# Mutating a minibinder against a WXG100 protein

Our target was a WXG100 family type VII secretion target from Kutzneria.

Target sequence: MSDYSMELHVVEDISQSIQAVANHLNQVGETLSQQVKQHTNEFEGDTKNAFVQVEAQYEQAHETMTNDLALAQRDLEDIRNHILEAERVGSSKWGV

Starting binder: MNKEEFKKILKEIAKEYLEIAIKSQKLFSRLIKLASFNSKFYKKLKKRKKRNSKFIEEYKKKLE

A model of the two together, with the target as the first chain:
Amino acid sequence: MSDYSMELHVVEDISQSIQAVANHLNQVGETLSQQVKQHTNEFEGDTKNAFVQVEAQYEQAHETMTNDLALAQRDLEDIRNHILEAERVGSSKWGV
Amino acid sequence: MNKEEFKKILKEIAKEYLEIAIKSQKLFSRLIKLASFNSKFYKKLKKRKKRNSKFIEEYKKKLE
Repeated sequence: MSDYSMELHVVEDISQSIQAVANHLNQVGETLSQQVKQHTNEFEGDTKNAFVQVEAQYEQAHETMTNDLALAQRDLEDIRNHILEAERVGSSKWGV
Repeated sequence: MNKEEFKKILKEIAKEYLEIAIKSQKLFSRLIKLASFNSKFYKKLKKRKKRNSKFIEEYKKKLE
């Protein structure tokens, strides 16, 4: 019983940590969007092309990181439900 | 603004993405430990961790 309580505590801690990282990612994405909108078109030729490539790389990484964090939160909830089911099965051995 | 100023701004953003990737790697490692009882979750989380390791290496090189 105490092992399930400890595991659920870890689940909640990881959930809080995922939310914090996702918030940081959102803030960085807003900064990237602002800088791109303000400044990329101030450049031309090879310089602009280099910045457009970096921007595209950052945006692709951003989307992947966002999706992976959302899926991690989903998987964490499934893990939580698994732990709660194991607790339920263990408790039902005592008779009701 | 000039080219060198904009390059500096983009490097600061890369530092932020690297920091996020490093934090995410720690989260994936913790999730893998929790999921070790279930091969379905374990395999999915390992794949995400491997992809994130690639981001870490790429962004470290950008900042060298």

Every structure and outcome here came from computation, and no affinity was measured.

## 1. K3R/K62E

We began with K3R/K62E, which left computed binding about the same. Binder Arg3 lay against target Thr47 and Phe51, as the lysine had, and added a hydrogen bond to Thr47. Binder position 62 traded its hydrogen bond with target Gln57 for one with Tyr58. The starting design remained the running best.

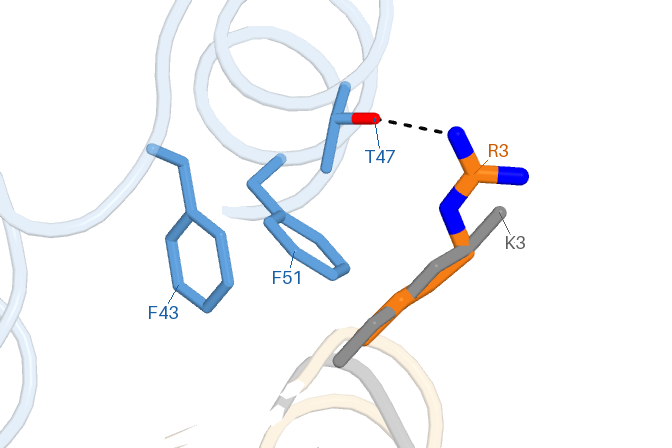
K3R, with the old side chain in gray, the new one in orange, and target Phe43, Thr47 and Phe51 in blue. Here and below, any dashes link polar atoms that lie close in one sampled model; only those that persist from model to model count as bonds in the text.

## 2. N2S/F6A

N2S/F6A was predicted to be harmless, and was not kept. Binder Phe6 had touched target Gln35, His39, Phe43 and Phe51, whereas alanine reached only Phe43. Binder position 2 just grazed Phe43 either way. How could a whole ring go unmissed? Perhaps new contacts from binder Met1, Ile9 and Leu10 compensated.

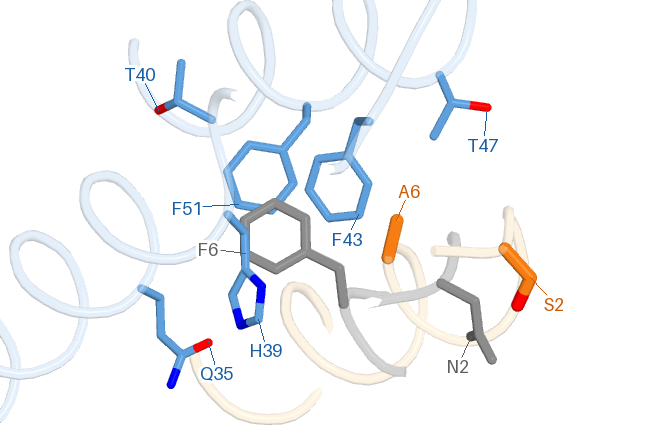
F6A and N2S beside target Gln35, His39, Phe43 and Phe51.

## 3. M1G/A35N

With M1G/A35N, predicted binding held level, so we stayed with the start. Glycine gave up binder Met1's contact with target His39 and its backbone hydrogen bond to Glu42. At the far end of the first helix, binder Asn35 settled against target Ile79, while binder Leu34 lost target Val10 and Ile14.

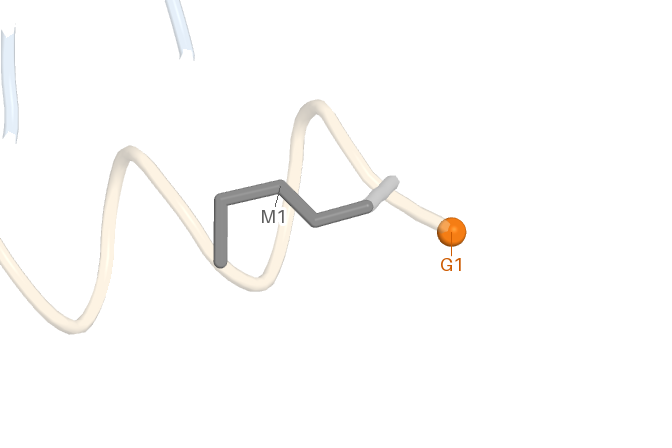
M1G, with the old binder laid onto the new pose and no target residue near enough to draw.

## 4. L10Y/F55Y

L10Y/F55Y was computed to be neutral and was set aside. Binder Tyr10 left target Phe51, reached Leu32, Gln35 and His39, and hydrogen-bonded to Glu55. Binder Tyr55 kept the old ring's contacts and added a hydrogen bond to target Thr64. Such bonds may only have repaid the cost of taking hydroxyl groups out of water.

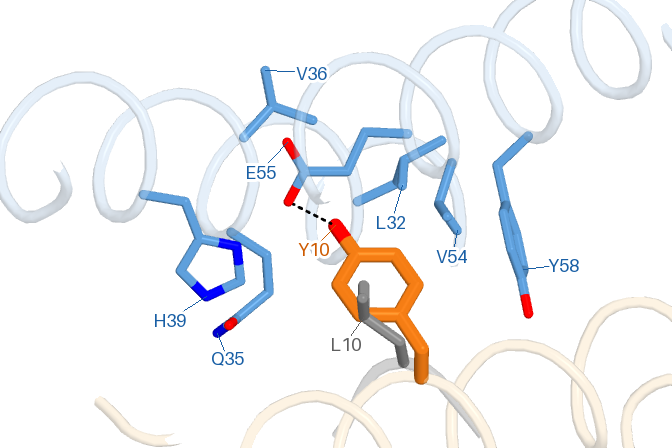
L10Y among target Leu32, Gln35, His39, Glu55 and Tyr58.

## 5. I20V/R48K

The design carrying I20V/R48K was predicted to bind more tightly and became the running best. Binder Val20, a carbon smaller than isoleucine, kept target His24 and Leu25 but let go of Val28. Binder Lys48 preserved the salt bridge to target Asp75, and binder Lys23 gained a hydrogen bond to target His24. Smaller side chains may have let the helices settle better, though neither mutation was tested alone.

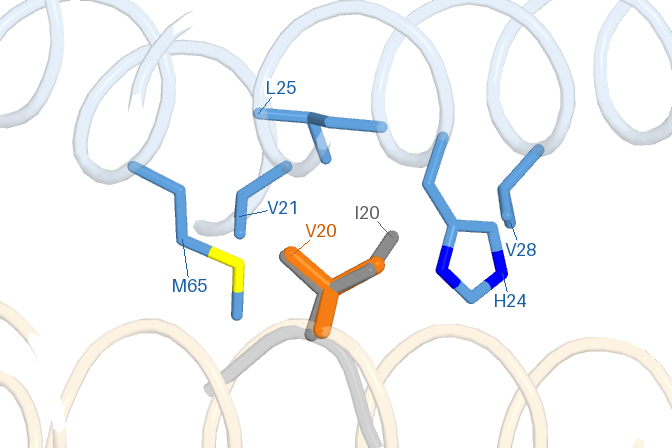
I20V beside target Val21, His24, Leu25 and Val28.

## 6. F28S/F37H

Next came F28S/F37H, and computed binding went down. In the binder's loop, Phe37 had rested on target Ile79 and His82; histidine met target Lys93 instead. Binder Phe28 had only brushed target Asp68 and Ala72, and serine made no lasting contact. Losing hydrophobic surface was a plausible cause, at either position. Both phenylalanines stayed.

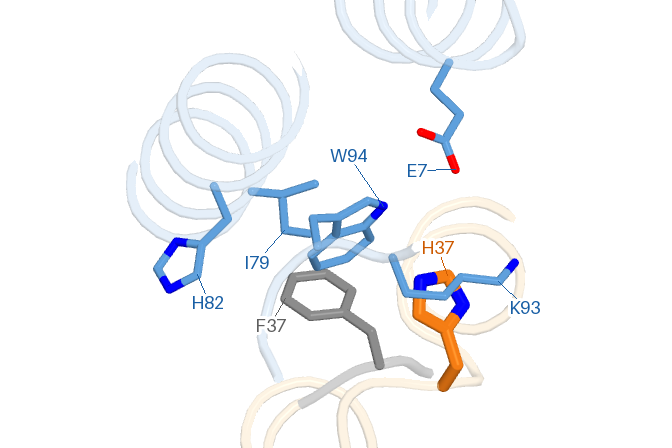
F37H with target Ile79, His82 and Lys93.

## 7. F6V/L27I

F6V/L27I made little difference to predicted binding, and the running best stood. Binder Val6 held target Phe43 and Phe51 and picked up Thr47, while losing Gln35 and His39. Binder Ile27 covered target Ser17, Ile18 and Val21 just as leucine had. Once again, a design had managed without the ring at binder position 6.

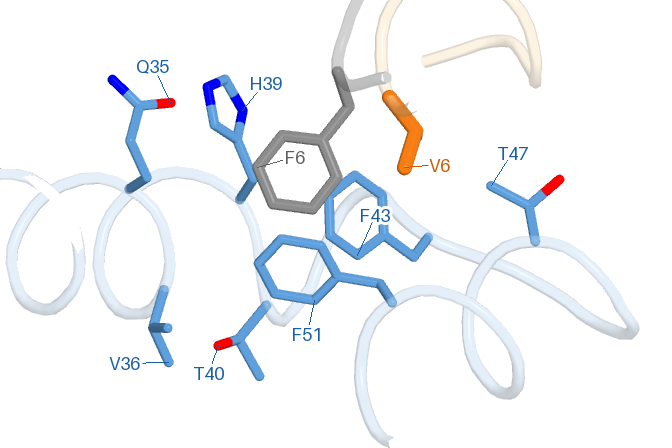
F6V near target His39, Phe43, Thr47 and Phe51.

## 8. K7R/F55E

K7R/F55E was predicted to impair binding and was dropped. Binder Arg7 kept the lysine's contact with target Phe51. On the binder's second helix, Glu55 still touched target Ala61 and Met65 but no longer Thr64. A charge beside that largely nonpolar patch may have been costly, although the arginine could not be ruled out.

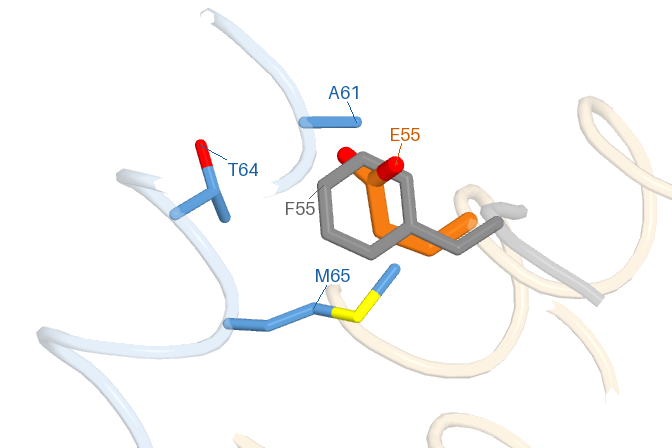
F55E facing target Ala61, Thr64 and Met65.

## 9. F28H/R51F

F28H/R51F was computed to be unfavorable, leaving the running best in place. Binder Arg51 had formed a salt bridge with target Asp68 and leaned on Thr64; phenylalanine merely skimmed Thr64. Binder His28 did gain a hydrogen bond to target Asp68, but that was perhaps a poor substitute for a positively charged partner.

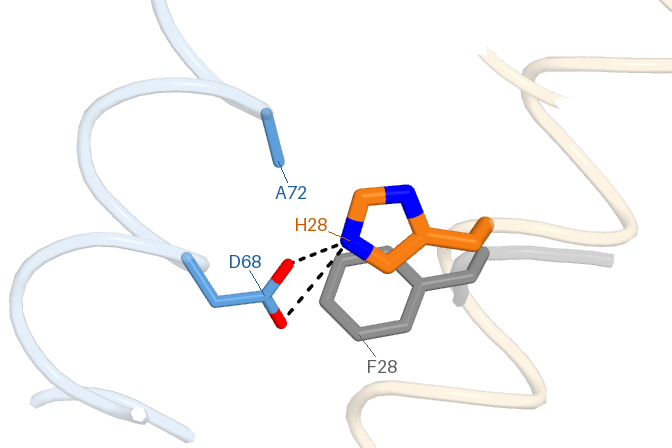
F28H beside target Asp68 and Ala72.

## 10. F55N/E58L

With F55N/E58L, computed binding went up, and we had a new running best. Binder Glu58 had made no stable contact, whereas leucine packed against target Gln57. Binder Asn55 retained target Ala61 and Met65, and binder Ala14, Tyr17 and Phe28 gained contacts too.

Notice that asparagine lost target Thr64 just as glutamate had in design 8, but brought no charge. The gain could have come from that small neutral side chain, from the leucine's added packing, or from both.

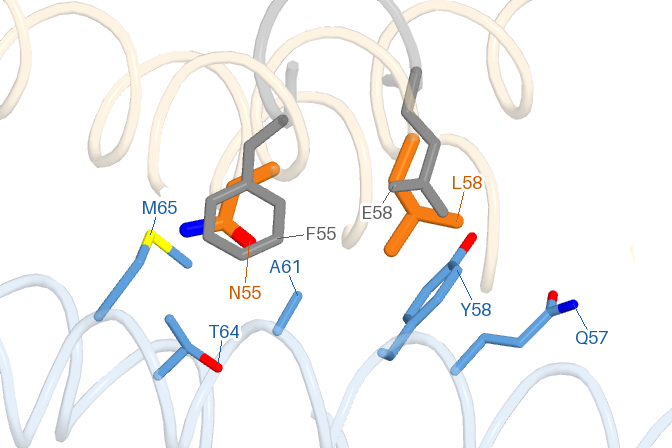
F55N and E58L with target Gln57, Ala61, Thr64 and Met65.

## 11. Y17G/L58H

The Y17G/L58H design was predicted to bind more weakly and was discarded. Binder Tyr17 had spanned target Leu25, Val28, Leu32, Tyr58 and Met65 and hydrogen-bonded to His62. Glycine scarcely reached the target, binder His58 lost the contact with target Gln57, and the binder took a different pose. Glycine may have both emptied the site and loosened the helix, but the changed pose made blame hard to assign.

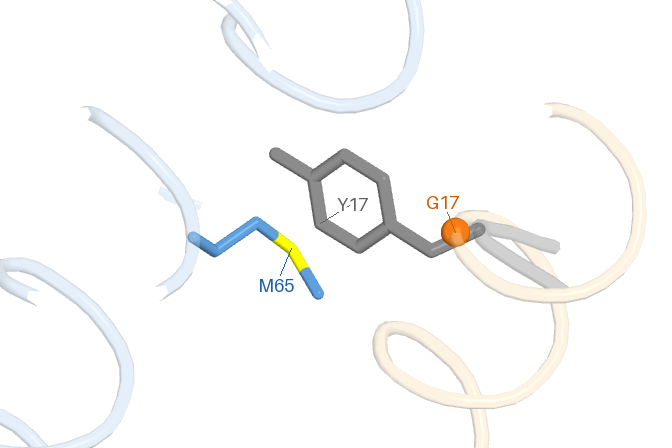
Y17G near target Met65, with the old binder laid onto the new pose.

## 12. L58M/K62H

For L58M/K62H, computed binding was essentially unchanged, and neither mutation was kept. Binder Met58 touched target Gln57 and also Tyr58. Binder His62 preserved the hydrogen bond to target Gln57 and the packing against Tyr58, and added Val54. Each replacement seemed able to do its predecessor's job.

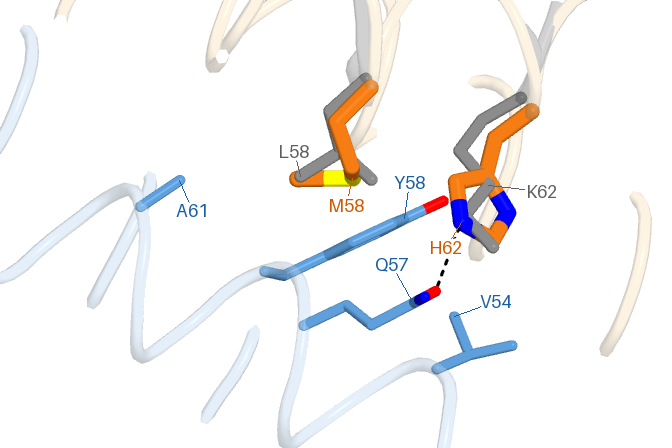
K62H and L58M beside target Val54, Gln57 and Tyr58.

## 13. K48R/L58E

K48R/L58E, which restored two starting residues, was predicted to be harmful and was not adopted. Binder Arg48 kept the salt bridge to target Asp75 but lost Ala72. Binder Glu58 gave up target Gln57, and binder Asn55 slipped off target Ala61. This suggested that Lys48, Leu58 or both had contributed to the binder's earlier gains.

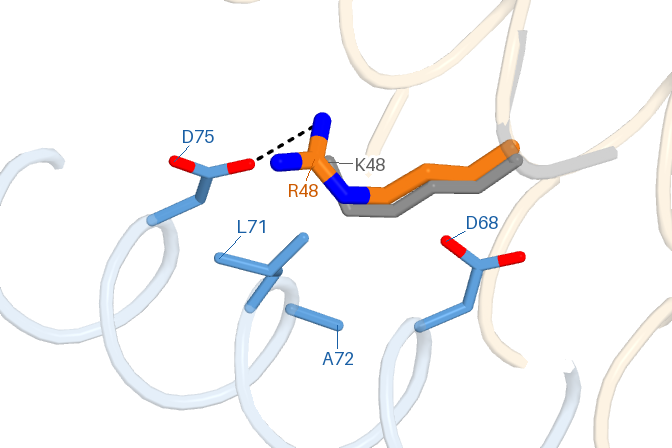
K48R among target Asp68, Leu71, Ala72 and Asp75.

## 14. Y17D/K44R

Y17D/K44R left predicted binding about where it was, so the running best held. Binder Arg44 maintained the salt bridge to target Asp75. Binder Asp17 shed most of the tyrosine's packing but, unlike glycine, still hydrogen-bonded to target His62. That bond may have mattered, yet the contacts did not really explain why so much packing was dispensable.

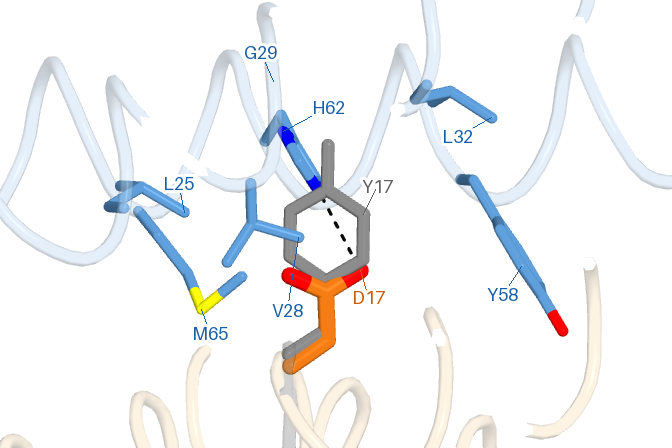
Y17D with target Leu25, Leu32, Tyr58, His62 and Met65.

## 15. K3M/I9T

K3M/I9T was predicted to be harmless but no help, and was left behind. Binder Met3 lay on target Thr47 and Phe51, and binder Thr9 on target Gln35, all as before. Since lysine, arginine and methionine each served at binder position 3, a long side chain probably counted for more than its charge.

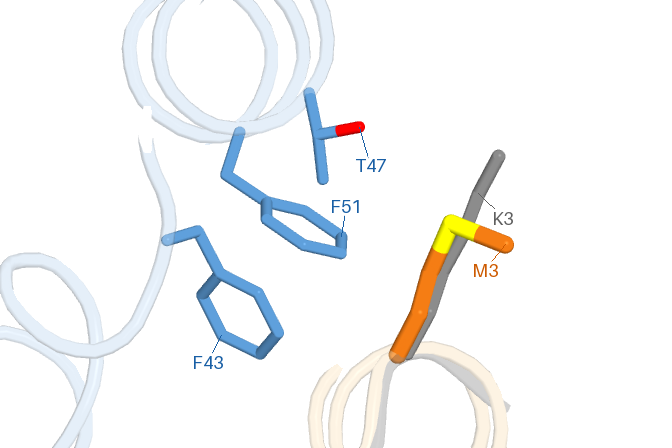
K3M beside target Phe43, Thr47 and Phe51.

## 16. M1R/V20F

With M1R/V20F, computed binding went down sharply. Binder Arg1 lost the methionine's contacts, but so had glycine in design 3, with no net penalty. Suspicion therefore fell on binder Phe20, which added target Val21 and Val28 to its contacts, while binder Lys23 lost Val21. The ring may have been too bulky to let the helices sit together.

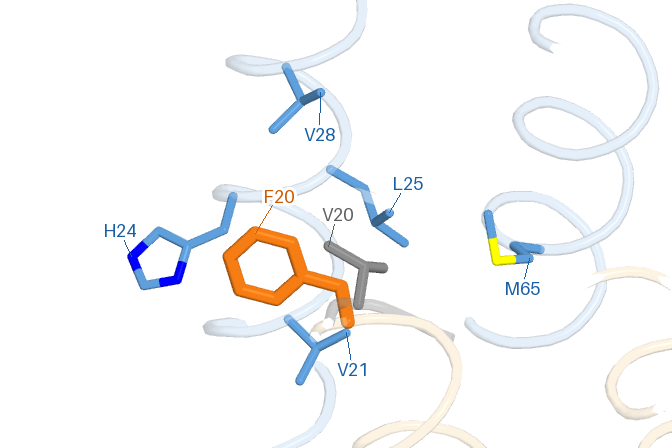
V20F among target Val21, His24, Leu25 and Val28.

## The final design

The overall best was design 10, carrying I20V/R48K/F55N/E58L. It was predicted to bind more tightly than the start, and its interface was modelled with confidence.

Final binder: MNKEEFKKILKEIAKEYLEVAIKSQKLFSRLIKLASFNSKFYKKLKKKKKRNSKNIELYKKKLE

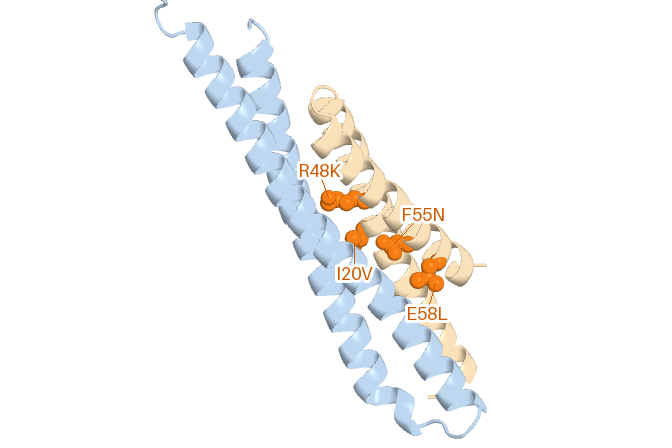
The final complex, with the target pale blue, the binder pale orange and the side chains that differ from the start as orange spheres.

## What this target wanted

So what did the predictions favor? Along the binder's first helix, Ile13, Tyr17, Val20, Leu27 and Leu31 covered a largely hydrophobic target surface. A compact aliphatic side chain appeared to suit position 20, and a hydrogen-bond partner for target His62 suited position 17. The binder's N-terminal end, including positions 3, 6 and 9, was forgiving.

On the second helix, the favored designs kept positive charges at binder positions 44, 48 and 51, facing target Asp75 and Asp68. They had an uncharged residue at binder position 55, and leucine or methionine at 58 against target Gln57.

The predictions disfavored binders with a bulky ring at 20, glycine at 17, glutamate at 55, phenylalanine in place of Arg51, or polar replacements for both Phe28 and Phe37. Because the mutations came in pairs, each of these preferences remained an inference.